Scientist: Which surface does this nanobody cover? The target is a DUF7344 domain-containing protein from Halorubellus sp. JP-L1.

Target sequence: MAVDLGESERYRLLADSTRRAVLTVLDDTAAPVALQSLARDAAAARYSSGDPPDEVVEQTTVALHHNHLPRLADAGLVEYDRDRKRVVDCSNEIAVL

Starting nanobody: EVQLVESGGGLVQAGGSLRLSCAASGSISNIDQMGWYRQAPGKQRVVVASIFSDGSTYYSNSVKGRFTISRDNAKNTVYLQMNSLKPEDTAVYYCWLRTDSNKQYWGQGTQVTVSS

Computed backbone of the complex, before any changes:
Amino acid sequence: MAVDLGESERYRLLADSTRRAVLTVLDDTAAPVALQSLARDAAAARYSSGDPPDEVVEQTTVALHHNHLPRLADAGLVEYDRDRKRVVDCSNEIAVL
Amino acid sequence: EVQLVESGGGLVQAGGSLRLSCAASGSISNIDQMGWYRQAPGKQRVVVASIFSDGSTYYSNSVKGRFTISRDNAKNTVYLQMNSLKPEDTAVYYCWLRTDSNKQYWGQGTQVTVSS
């Protein structure tokens, strides 16, 4: 998967702290990976103890499913299966953001 | 700490079958996902198949219909049944797993060689 992001698009994608967290997790995680697993890890990365409450994980799951993963897919950074709720592929460009 | 041990690799004629096994041992808590990756000479390691804790599966397009992944939760073991093998399936096959805490473990690999 190859991506050529403009500078403005890169800034917009990196503006959100949850989106930054999920990109870091995806850089370290072998695809395919389930939405619930990504949400848990992204929430943990932002939560000071590293052990987020279930309600924070749920809120992160909703945000990833409806907002962040679709935006990353539109930018060509991930391949997201909405029906099965899995990221099935990731661009090498994630590592250089 | 978790150890993964693969078995079942070897040399097989095109059109043949092999069954890979991978047993997980050690301090195993909740296993979220298990699977198989392969690496052909000079190429990147790529996903072959994965099985999730709810029993659902994923297959790469190159193996759909020919390979079947399954798991035995009582033994913490994942299997890959490989049918209709082709020379392009020749690779080192790696077992891996992910825990609920996103710890990932890899096996040392088993060679599969498919001769024409």

Colleague: It covers the target's loop from Ala30 to Ala34, helix residues Ser37 and Asp41, and a strand bearing Arg86 and Val88. Numbering is sequential along each chain, without an antibody scheme. The structures and the changes in binding all come from computation, not measurement.

Scientist: What about the binder's Gln104→Val, in CDR3?

Colleague: Gln104 hydrogen-bonds to the target backbone at Asp28 and Ala30. Predicted affinity is much higher with valine, so this variant becomes the parent, the design that further swaps build on. Val104 only grazes the target's Thr29 and Ala30, but binder Arg98 gains hydrogen bonds to Thr29 and the Pro32 backbone. The shorter side chain may let CDR3 settle closer.

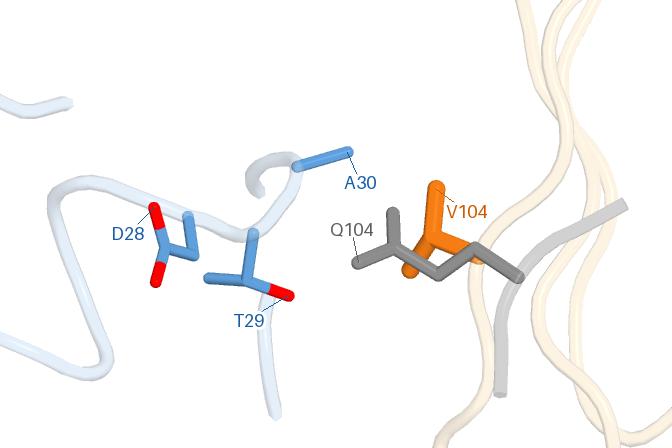
Gln104→Val near target Asp28, Thr29 and Ala30, with the old side chain gray, the new one orange and target residues blue. Only one of the repeated predictions is pictured each time, with dashes for its possible hydrogen bonds; only those that persist from model to model count as bonds in the text.

Scientist: And Trp96→Ile, also in CDR3?

Colleague: Trp96 rests against the target's Ala30. The swap is expected to hurt badly and is dropped. No reliable complex emerges, perhaps because this parent needs the large ring to fill that space.

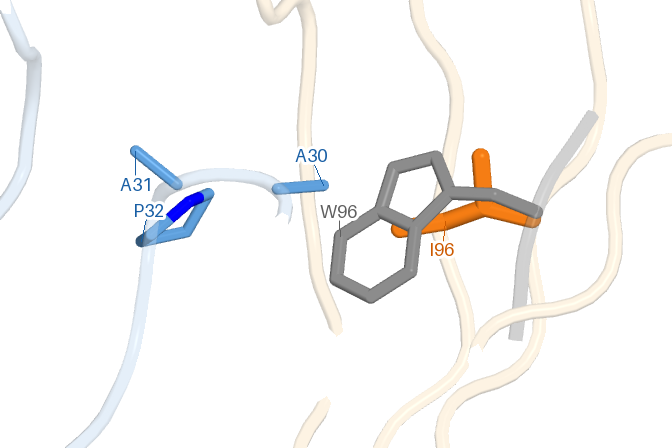
Trp96→Ile beside target Ala30, Ala31 and Pro32.

Scientist: How does Gln33→Val fare in CDR1?

Colleague: Gln33 hydrogen-bonds to the backbone of target Pro32. The variant scores about level with the parent, which stays. Valine lies against the proline, so nonpolar contact may compensate for the lost bond.

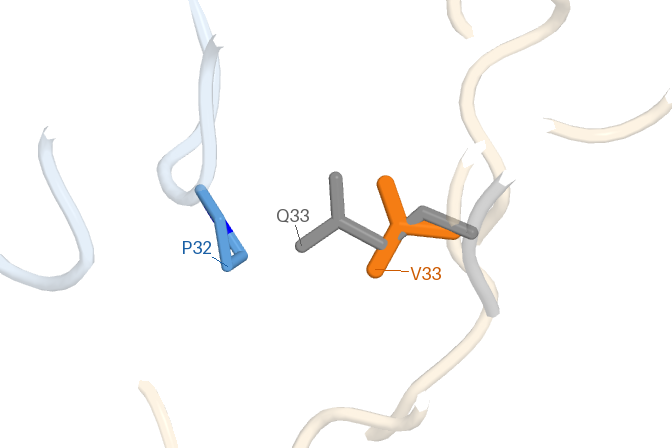
Gln33→Val at target Pro32, with the old binder laid onto the new pose.

Scientist: What happens with Ser56→Ile in CDR2?

Colleague: Ser56 hydrogen-bonds to the target's Arg86. Isoleucine is predicted to destabilize the complex severely and is not kept. The pose becomes uncertain; this parent may depend on that bond, which a hydrocarbon side chain cannot make.

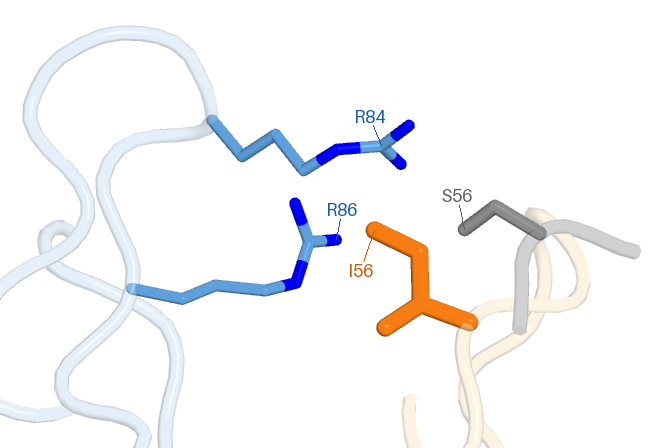
Ser56→Ile near target Arg84 and Arg86.

Scientist: Suppose Thr57→Pro, Tyr58→Met and Arg98→Pro come together?

Colleague: Thr57 brushes target Arg86, and Tyr58 lies against Pro32 and Val88. Arg98 hydrogen-bonds to the target's Thr29, Ala30 and Pro32 and touches Val33. This variant scores far below the parent and is discarded. It has no dependable pose. Prolines restrict the backbone, and the arginine's bonds are forfeited, but no swap can be blamed individually.

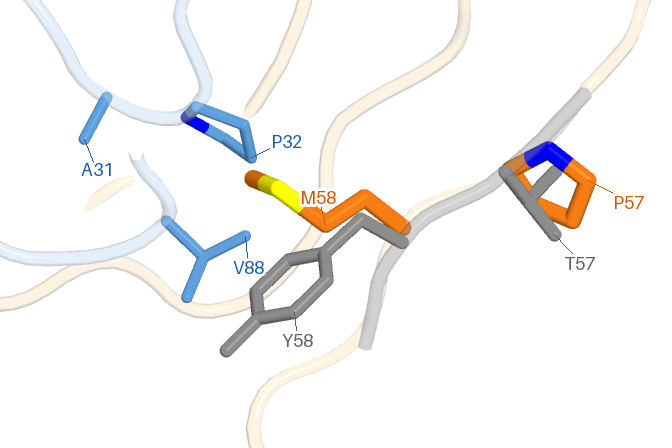
Tyr58→Met and Thr57→Pro with target Ala31, Pro32 and Val88, the variant laid onto the parent's pose.

Scientist: What about Gln33→Leu?

Colleague: The parent's Gln33 still bonds to the backbone of target Pro32. With leucine, predicted affinity is much lower, so glutamine stays. No convincing arrangement forms. Since valine is tolerated, leucine's extra bulk is a likelier cause than the missing bond.

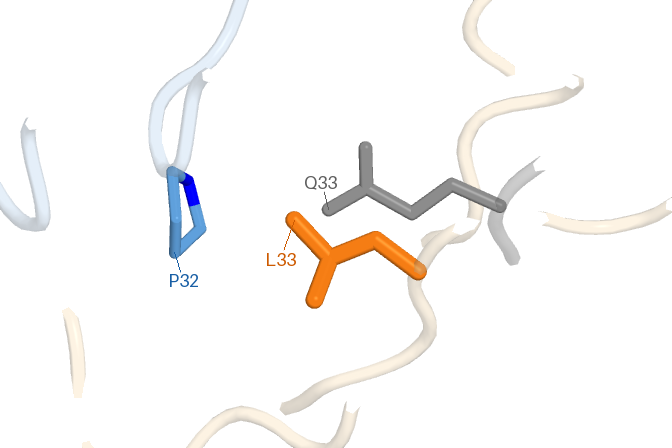
Gln33→Leu beside target Pro32.

Scientist: And Asn102→Ser in CDR3?

Colleague: Asn102 sits against the target helix, hydrogen-bonding to Asp41 and the Ser37 backbone. This variant is predicted to bind far worse and is set aside. Its placement is unresolved, possibly because serine is too short to bridge those partners.

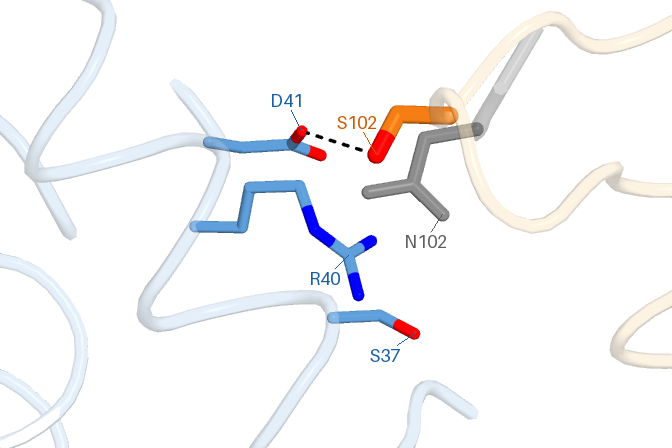
Asn102→Ser near target Ser37, Arg40 and Asp41.

Scientist: How about Phe52→Trp in CDR2?

Colleague: Phe52 leans on the target's Arg86. The swap is expected to help and is carried forward. Tryptophan touches both Arg86 and Pro32, while the backbone of binder Thr57 gains a hydrogen bond to Arg86. The larger ring probably spans the loop and strand better, offering a flat face to proline and arginine.

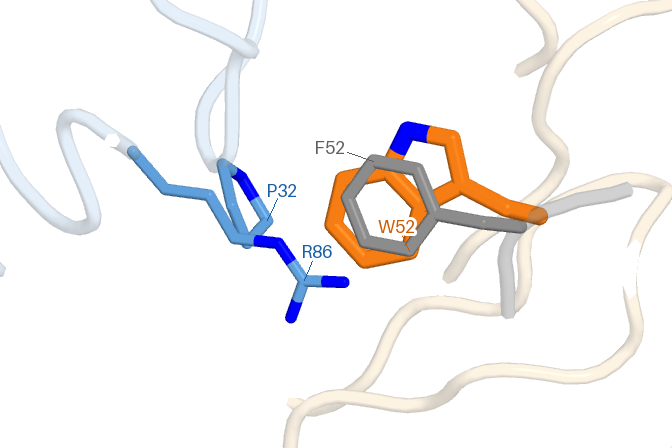
Phe52→Trp with target Pro32 and Arg86.

Scientist: What does Asp100→Ser do in CDR3?

Colleague: Asp100 has no lasting contact with the target. Predicted affinity is essentially unchanged, and the parent stays. Serine only skims the target's Arg40, apparently too lightly to matter.

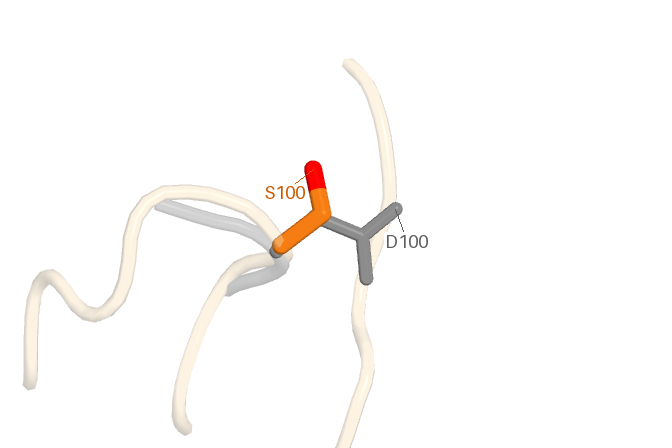
Asp100→Ser, with no target residue close enough to draw.

Scientist: What if Gln33→Val, Ser56→Ile and Trp96→Ile are combined?

Colleague: Gln33 bonds to the backbone of target Pro32, Ser56 bonds to Arg86, and Trp96 touches Ala30. The combination scores above the parent and replaces it. Val33 and Ile96 both meet the target's Pro32, and Ile56 lies against Arg84. Binder Trp52 now reaches target Val33, while framework residues Arg45 and Val47 engage target Asn92 and Asp89.

Scientist: How does that square with the single swaps?

Colleague: Alone, the valine makes little predicted difference, and each isoleucine is expected to hurt badly. Together they may form a nonpolar surface that seats differently. However, this parent also has Trp52, which the single variants lack, so no one swap earns the credit.

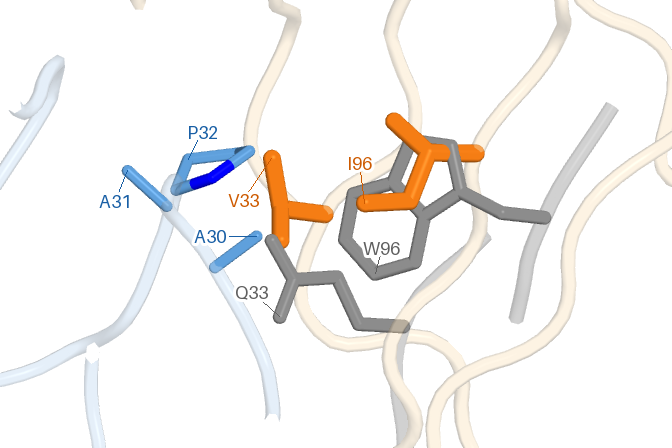
Trp96→Ile and Gln33→Val near target Ala30, Ala31 and Pro32.

Scientist: And Trp52→Phe on this parent?

Colleague: Trp52 covers the target's Pro32, Val33, Ala34 and Arg86. Phenylalanine is predicted to destabilize the complex greatly, so tryptophan remains. No trustworthy pose appears. Both comparisons at this position suggest that the broader ring bridges the loop and strand better.

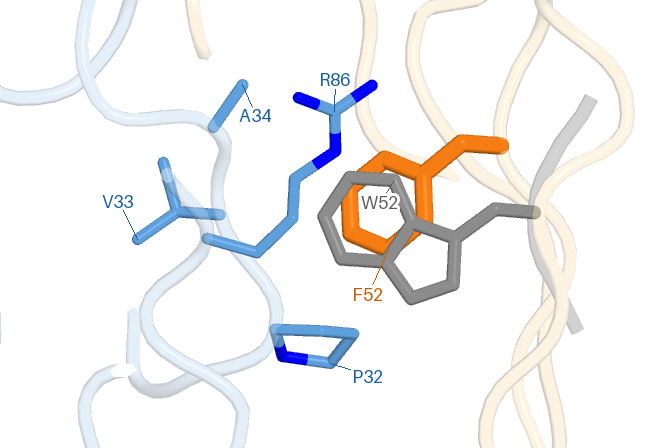
Trp52→Phe with target Pro32, Val33, Ala34 and Arg86.

Scientist: What about Lys103→Arg in CDR3?

Colleague: Lys103 makes no consistent target contact. The variant scores much like the parent and is not adopted. Arginine keeps the charge and finds no partner either.

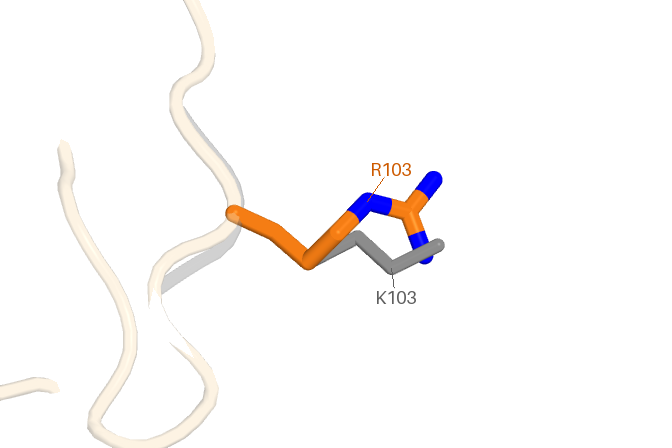
Lys103→Arg, with no target residue near enough to show.

Scientist: And nearby Ser101→Gly?

Colleague: Ser101 has no regular partner on the target. The swap is expected neither to help nor to hurt, so serine stays. Glycine also remains unengaged, and its flexibility seems to matter little.

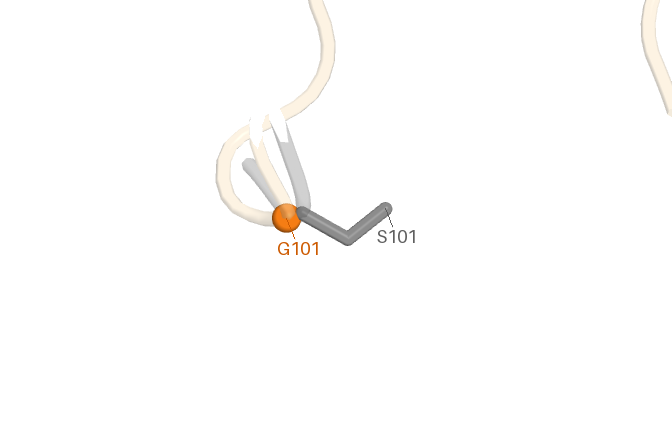
Ser101→Gly, with no target residue within drawing range.

Scientist: How does Asp100→Ser fare in the current parent?

Colleague: Asp100 still has no persistent target contact. The variant is predicted to bind about as well, leaving the parent in place. Serine makes none either, suggesting that the charge contributes little.

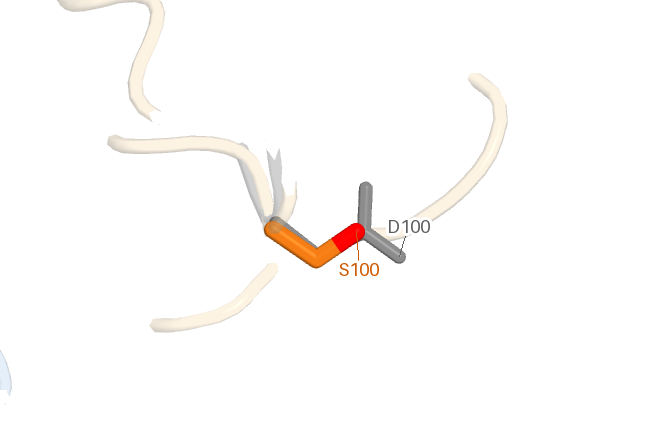
Asp100→Ser, with no neighboring target residue to display.

Scientist: What about Asp54→Gln, Ile56→Thr and Tyr58→Lys together in CDR2?

Colleague: Asp54 forms a salt bridge with target Arg86, and Ile56 touches Arg84. Tyr58 hydrogen-bonds to the target's Asp81 and Arg86 and lies against them and Val88. Predicted affinity is far lower, and the variant is dropped. It has no credible pose. Removing an acid and adding lysine beside the target's arginines could be unfavorable, as could losing nonpolar contact, but these effects cannot be separated.

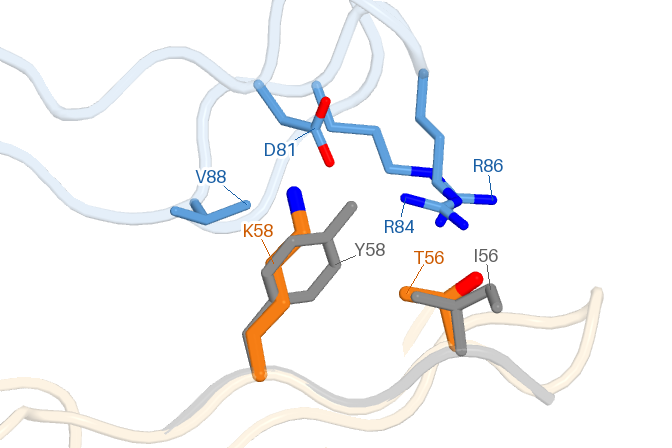
Tyr58→Lys and Ile56→Thr with target Asp81, Arg84, Arg86 and Val88, the variant laid onto the parent's pose.

Scientist: And Ser50→Val in CDR2?

Colleague: Ser50 sits against the target's Pro32. Valine scores far below the parent and is not kept. It still touches Pro32, but binder Tyr37 trades its backbone partner from target Ala31 to Val88. Binder Arg45 and Tyr58 lose their bonds to target Asn92 and Asp81. The added bulk may push the interface out of alignment.

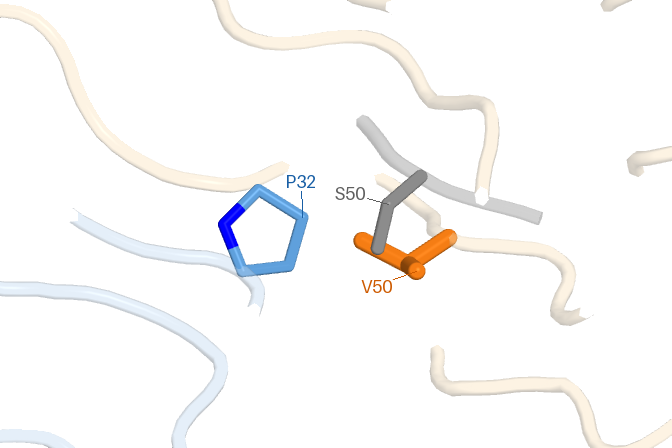
Ser50→Val beside target Pro32.

Scientist: Which design is best overall?

Colleague: The one carrying Gln33→Val, Phe52→Trp, Ser56→Ile, Trp96→Ile and Gln104→Val. It is predicted to bind far better than the start, with a confidently modelled interface.

Final nanobody: EVQLVESGGGLVQAGGSLRLSCAASGSISNIDVMGWYRQAPGKQRVVVASIWSDGITYYSNSVKGRFTISRDNAKNTVYLQMNSLKPEDTAVYYCILRTDSNKVYWGQGTQVTVSS

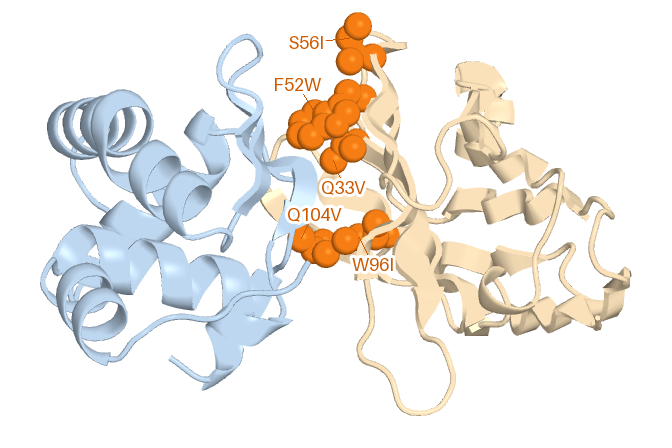
The final complex, with the target pale blue, the binder pale orange and side chains that differ from the start as orange spheres.

Scientist: So what does this target want from a binder?

Colleague: The predictions favor a close fit around the target's Pro32: nonpolar binder residues Val33 and Ile96, a small Ser50, and a broad Trp52 reaching across to target Arg86. Along the target's strand and adjoining loop, they favor keeping binder Asp54 for its salt bridge, Tyr58 for its ring and hydroxyl, and Ile56 against Arg84, though these are only assessed in groups. Binder Arg98 and Tyr37 supply hydrogen bonds to the target backbone, and Asn102 bridges target Ser37 and Asp41. Valine is preferred to glutamine at binder position 104, while the swaps at 100, 101 and 103 matter little.

The predictions argue against leucine at binder position 33, valine at 50, a smaller ring at 52 and serine at 102. They also caution against adding Ile56 or Ile96 alone, since these are favored only together, alongside Val33 and Trp52.